Designing a minibinder for an Agaricales D-lactate dehydratase

This site poses a problem of fit: it offers many greasy side chains, bordered by charged residues and backbone groups that can form hydrogen bonds. A 90-residue binder must cover the nonpolar surface while accommodating its polar rim.

Target, D-lactate dehydratase from Agaricales (possibly a single domain): MPVVLFVDYPHTKLYAPLIDHKFQDKYDLLVVPGGAKGADTISKNANVQELVRQYYEKKLVGMICAGSLAAKTSGLPKQPLTSHPSVKKQLEKDFEYSEESVVISGNGNLVTSRGPGTAFPFALALVEILCGTKKRTEVQNPMVFPPGTPF

Starting binder: GKKYRVILIILFISDDKNLYLLIIYLVIDEDTNDSVKFGVEYKKVGSYDDVTEDTIKKAIEDALKKAKDKTGIDFASFDKDGNLVVHENN

Co-folded model of the target and the binder:
Amino acid sequence: MPVVLFVDYPHTKLYAPLIDHKFQDKYDLLVVPGGAKGADTISKNANVQELVRQYYEKKLVGMICAGSLAAKTSGLPKQPLTSHPSVKKQLEKDFEYSEESVVISGNGNLVTSRGPGTAFPFALALVEILCGTKKRTEVQNPMVFPPGTPF
Amino acid sequence: GKKYRVILIILFISDDKNLYLLIIYLVIDEDTNDSVKFGVEYKKVGSYDDVTEDTIKKAIEDALKKAKDKTGIDFASFDKDGNLVVHENN
């Protein structure tokens, strides 16, 4: 089953697959993107909130940067979470806020990350959850990250 | 025919100046669970001032074409309304 992308540019028709009713049970992963304008619009959309709850309960949801606002607006329970620092104050009362690069919660069904500087570890954590540690290693090794990169 | 599990992760990453595209794709043989193909693409899409809907769409199309050329799999395409449609068969 294919895993579907998201777009960090709030003014494009590319958000349509994320909020389209056809997206519901079709994929293994839902990712809520960052970008201040896009994240605010997406997190307030009732169809997106329902998709977040469905994927959180049965599949896998990722949230990066300001996209973690969707965890609050979708009514997810208090659990460890990270986000872009700019939305920390909106989230820290409702969640166990963490400043780690990638936070895995929801019994493995919620993955959150911080922003552009953590996009690679975020994506690799998603690969590991979907495909296992061996597959993550196969993808990660050719990337040649600097020594000491936190994964 | 032979069956593959396809994983396609596409992320847009921004900094103060530029927009970047990160793509990770894997093709896994369902019978053996071995990775048949995988790839990572990381590229600059453009500066904030120059990026439009058309440049974003073209970046995704170019990346999907590159993935198709490498794997033989047509992962996704844009429909006539501009929506990204992920292909279910393969």

All structures and outcomes here are computed, not measured, with each effect resting on how a predictive model rates the interface. Mutations are always in the binder, and each candidate is compared with the parent, the best design so far.

1. L11, on the binder's first strand, rests against target F6 and F122. What verdict would you give L11F? Prediction: favourable; modelled binding goes up, and this becomes the parent. The pose shifts, and F11 meets target V31, F122 and A123. The larger ring probably fills this nonpolar hollow better.

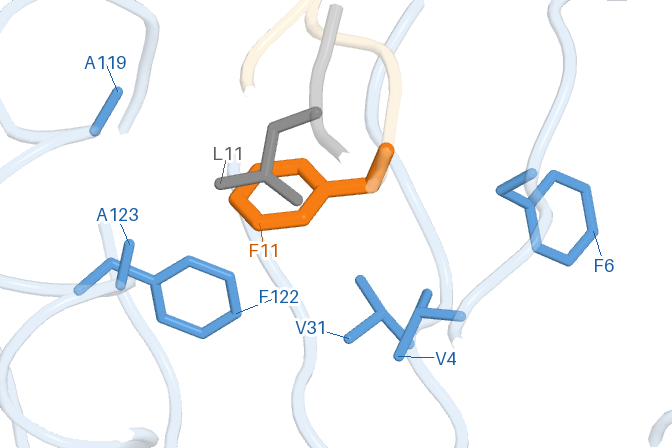
L11F near target F6, V31, F122 and A123, with the old side chain gray, the new one orange and target residues blue. These views use one predicted model apiece and draw its polar contacts as dashes; the text goes by what most predictions agree on, which may be fewer bonds.

2. First-strand L8 touches target V3 and shares a backbone hydrogen bond with P2, while loop residue N33 bonds through backbone to target K135. Is L8G with N33Q a help, a hindrance or neither? Prediction: a major hindrance, so the parent stays. Q33 keeps its bond, but G8 loses its own and only grazes the target. Flexible glycine may loosen the strand.

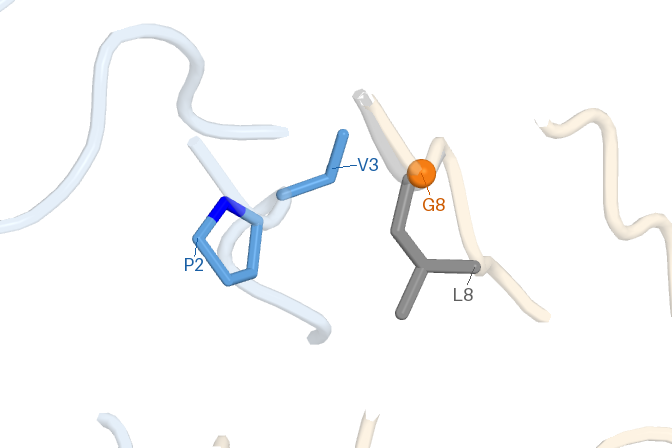
L8G beside target P2 and V3.

3. First-strand I9 contacts target L29, V127 and L130. Third-strand Y42 lies against target A119 and F120 and hydrogen-bonds to the P116 backbone. Does I9S with Y42F gain affinity? Prediction: no, computed affinity falls sharply, and the parent stays. No reliable pose emerges. Serine gives up nonpolar bulk and phenylalanine lacks tyrosine's hydroxyl; either could matter.

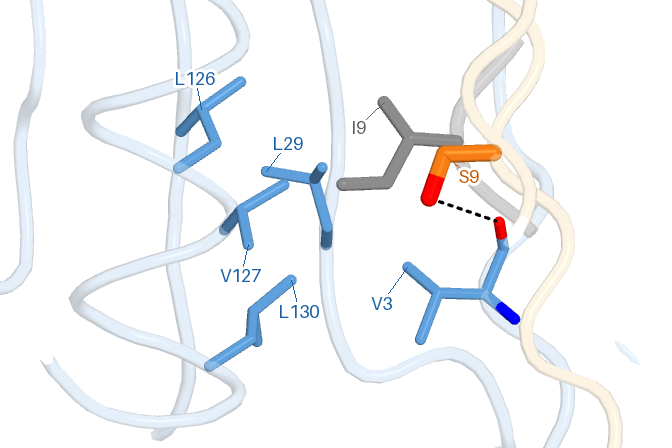
I9S with target L29, L126, V127 and L130.

4. I13 touches target I64, P116 and A119, and second-strand I24 touches target A123 and V127. Does I13K with I24T at least match the parent? Prediction: no, it falls far short and is dropped. The model cannot place the binder with confidence. Putting a charge and a hydroxyl against nonpolar surface is plausibly costly.

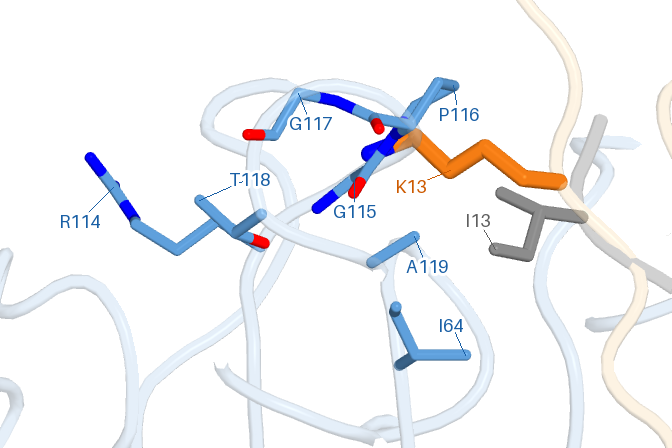
I13K, laid onto the parent's pose, near target I64, G115, P116 and A119.

5. L8 bonds to target P2, and Y42 to target P116. What would you expect L8T with Y42H to do to binding? Prediction: probably weaken it, so the parent stays. T8 merely brushes target V3 and V4, and H42 retains only target F120. Both hydrogen bonds disappear, which may explain the decline.

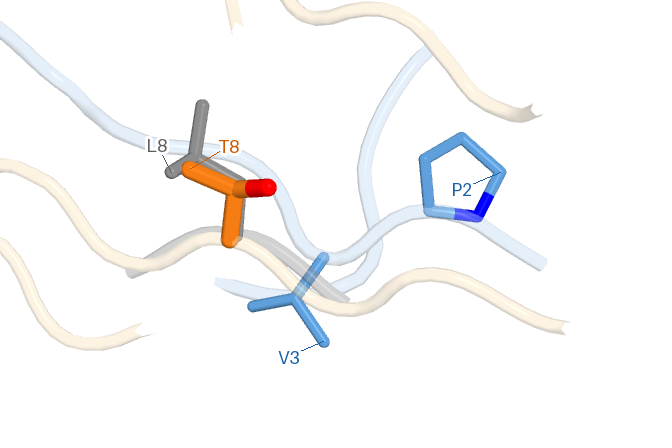
L8T beside target P2 and V3.

6. The same two residues also cover target V3 (L8) and A119 and F120 (Y42). What is your verdict on L8I with Y42L? Prediction: unfavourable; modelled binding goes down, and the parent stays. I8 makes only glancing contact, L42 keeps just target F120, and both hydrogen bonds vanish again. Greasiness alone seems insufficient for this pair.

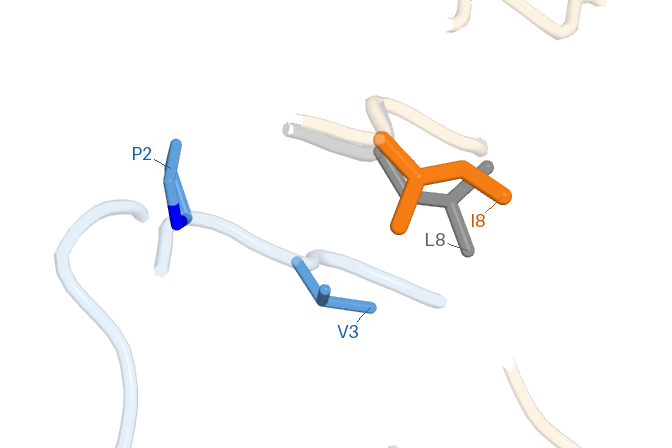
L8I beside target P2 and V3.

7. Loop residue S35 touches target K135 and hydrogen-bonds to E138, while helical I56 touches target T12. Is S35I with I56K a help, a hindrance or neither? Prediction: a help, and both mutations carry forward. I35 lies against target K135 and E138, probably along their carbon stems, and binder N33 gains a hydrogen bond to K135. K56 has no consistent partner in this model, though neither mutation is tested alone.

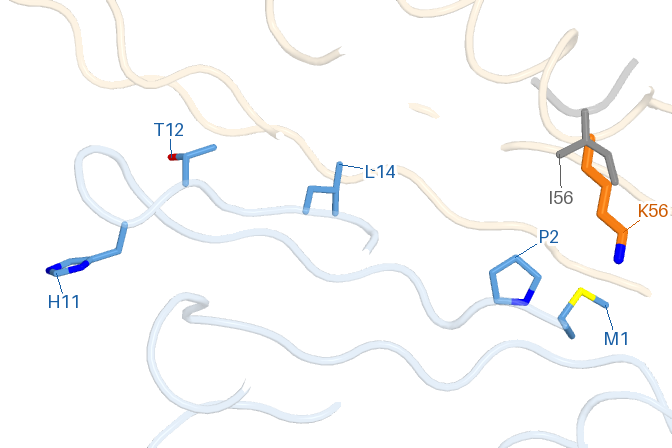
I56K near target H11, T12 and L14.

8. I9 now contacts target V127 and L130, and loop residue D15 touches target P116. Does I9L with D15L gain affinity? Prediction: no, computed affinity drops steeply, and the parent stays. In a shifted pose, L9 meets target L5 and A123, L15 meets target P146, and binder F11 loses target V31. Either mutation may displace the strand.

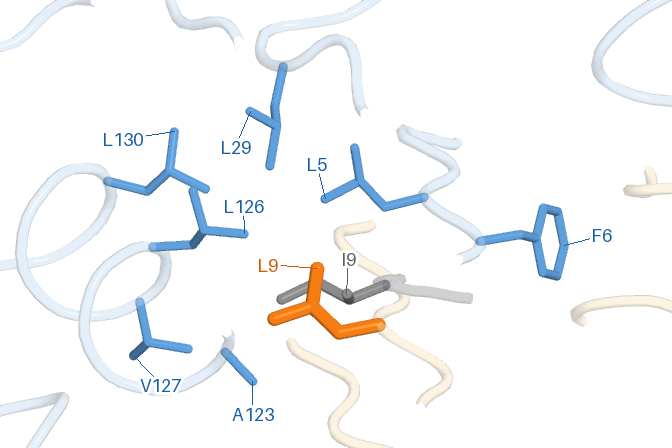
I9L among target L5, A123, V127 and L130.

9. I9 sits against target V127 and L130, whereas F12 only skims target P33 and G34. Does I9V with F12L at least match the parent? Prediction: no, it falls well short and is dropped. The binder moves, leaving V9 faintly touching target L5 and L12 faintly touching target V7, D8, Y9 and P33. New backbone bonds to target V3 apparently cannot offset the lost packing.

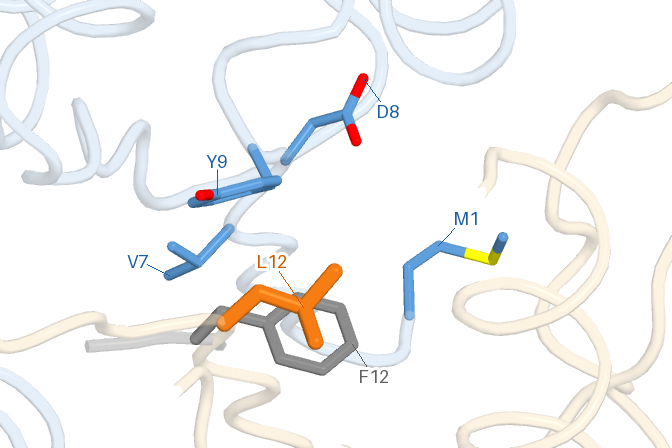
F12L near target V7, D8 and Y9.

10. Third-strand F38 covers target V139 and P142, while fifth-strand V85 has no regular partner. What would you expect F38Y with V85A to do to binding? Prediction: probably next to nothing, and the parent stays. Y38 keeps target V139, and A85 remains uninvolved. An added hydroxyl seems tolerable here.

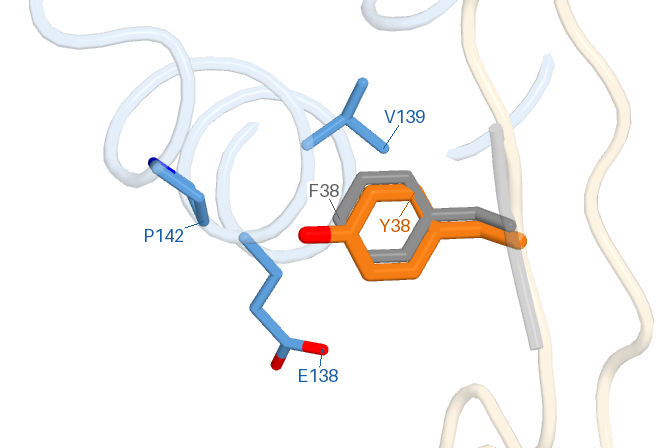
F38Y with target E138, V139 and P142.

11. F11 contacts target V31 and F122, and I24 contacts target A123 and V127. What verdict would you give F11A with I24M? Prediction: unfavourable; modelled binding goes down, and the parent stays. A11 scarcely reaches target V31, and M24 retains only target A123. Removing the ring probably leaves a gap, although methionine may share the blame.

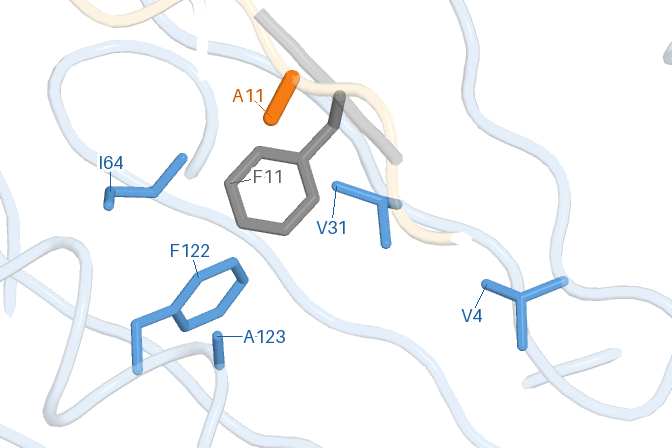
F11A near target V31, F122 and A123.

12. First-strand V6 has no lasting target contact, and I13 touches target I64, P116 and A119. Is V6L with I13V a help, a hindrance or neither? Prediction: a help, and both mutations enter the parent. L6 reaches target M1, while V13 nestles against target I64, G115 and P116. Extra reach at one position or a snugger fit at the other could be responsible.

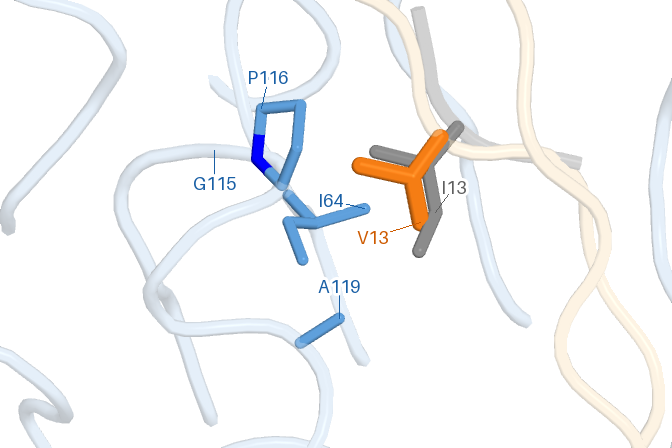
I13V with target I64, G115, P116 and A119.

13. L8 now shares a backbone hydrogen bond with target V4, and I35 rests on target K135 and E138. Does L8I with I35D gain affinity? Prediction: no, computed affinity is much lower, and the parent stays. I8 loses the backbone bond. D35 still touches K135 but puts negative charge near E138, so repulsion probably contributes.

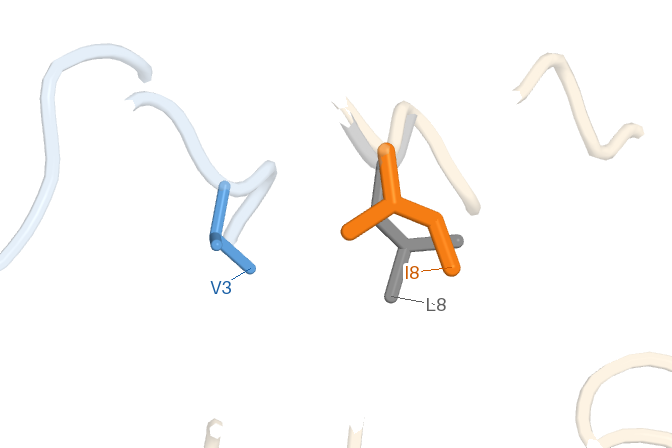
L8I beside target V3.

14. L8 bonds to target V4, and F11 contacts target F6, V31, F122 and A123. Does L8I with F11S at least match the parent? Prediction: no, it falls far below and is dropped. The pose shifts, I8 loses its bond, and S11 only brushes target V31, P33 and I64. Small, polar serine seems ill suited to this hollow, though the two effects cannot be separated.

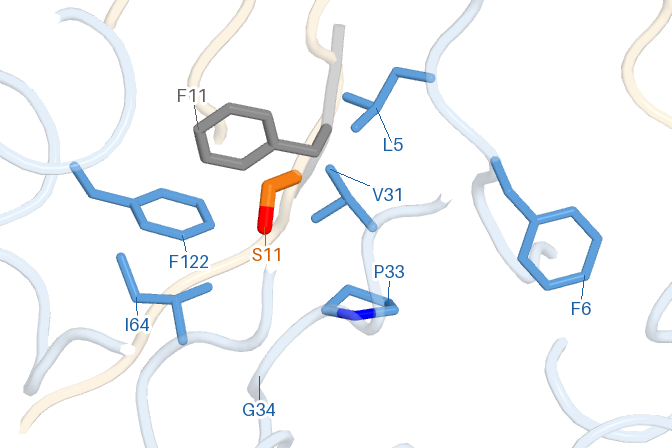
F11S near target V31, P33, I64 and F122.

15. F11 sits among target F6, V31, F122 and A123. What would you expect F11L alone to do to binding? Prediction: probably weaken it greatly, so the parent stays. L11 touches just target I64 and F122, and binder I9, L22 and I24 each lose a contact with the target helix. The ring apparently helps seat its neighbours too.

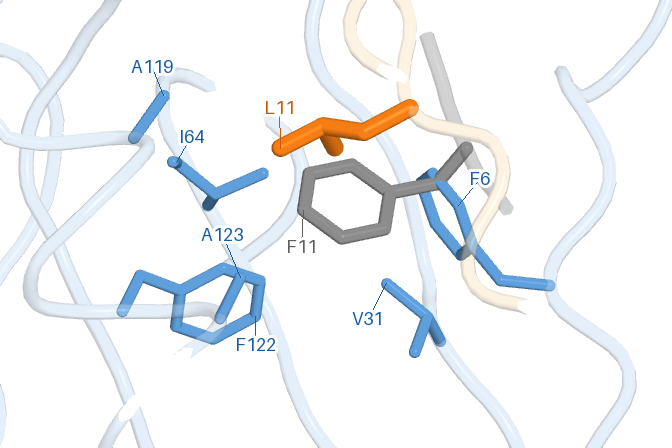
F11L among target F6, V31, I64, F122 and A123.

16. L8 bonds to target V4, while I9 contacts target V4, V127 and L130. What is your verdict on L8H with I9L? Prediction: strongly unfavourable; modelled binding plunges, and the parent stays. No dependable pose is found, so contacts cannot explain the result, although earlier candidates altered at either position also fare poorly.

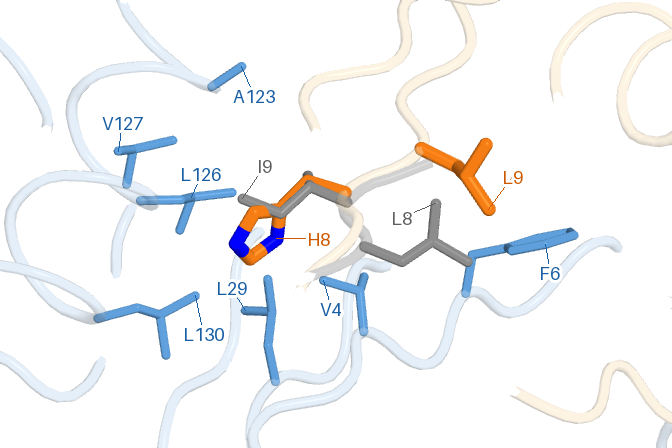
L8H and I9L, laid onto the parent's pose, near target V4, V127 and L130.

The best design is candidate 12, carrying V6L, L11F, I13V, S35I and I56K. Its modelled interface is confident, and it is predicted to bind far better than the starting design.

Final binder: GKKYRLILIIFFVSDDKNLYLLIIYLVIDEDTNDIVKFGVEYKKVGSYDDVTEDTKKKAIEDALKKAKDKTGIDFASFDKDGNLVVHENN

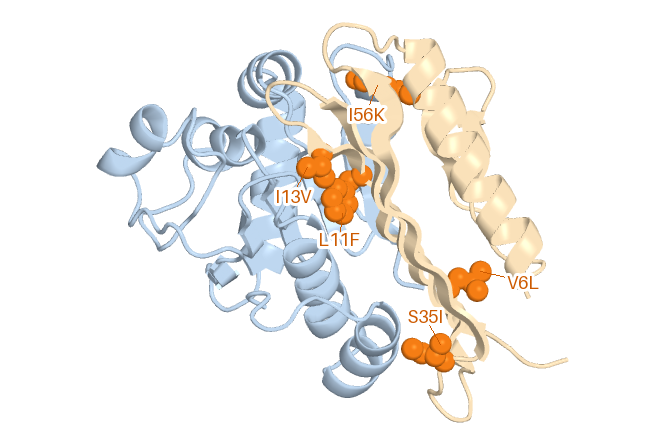
The final complex, with the target pale blue, the binder pale orange and side chains that differ from the start as orange spheres.

The predictions favour a nonpolar first strand with closely fitted side chains. The clearest preference is phenylalanine at binder position 11, against target F6, V31, F122 and A123, since only this position is tested alone. Paired mutations support keeping L8, whose backbone bonds to target V4, and I9, against target V127 and L130. They also favour a compact nonpolar residue at 13, I24 against the target helix, and Y42 for its packing and its bond to target P116. At the rim, the favoured design has L6 on target M1, I35 along target K135 and E138, and K56, which forms a salt bridge with target D8 in the final model.

The predictions argue against shrinking position 11, placing polar groups on the greasy surface, or putting an acid beside target E138. Even swaps between leucine and isoleucine at 8 and 9 appear only in poorer candidates, suggesting that shape matters here as well as greasiness.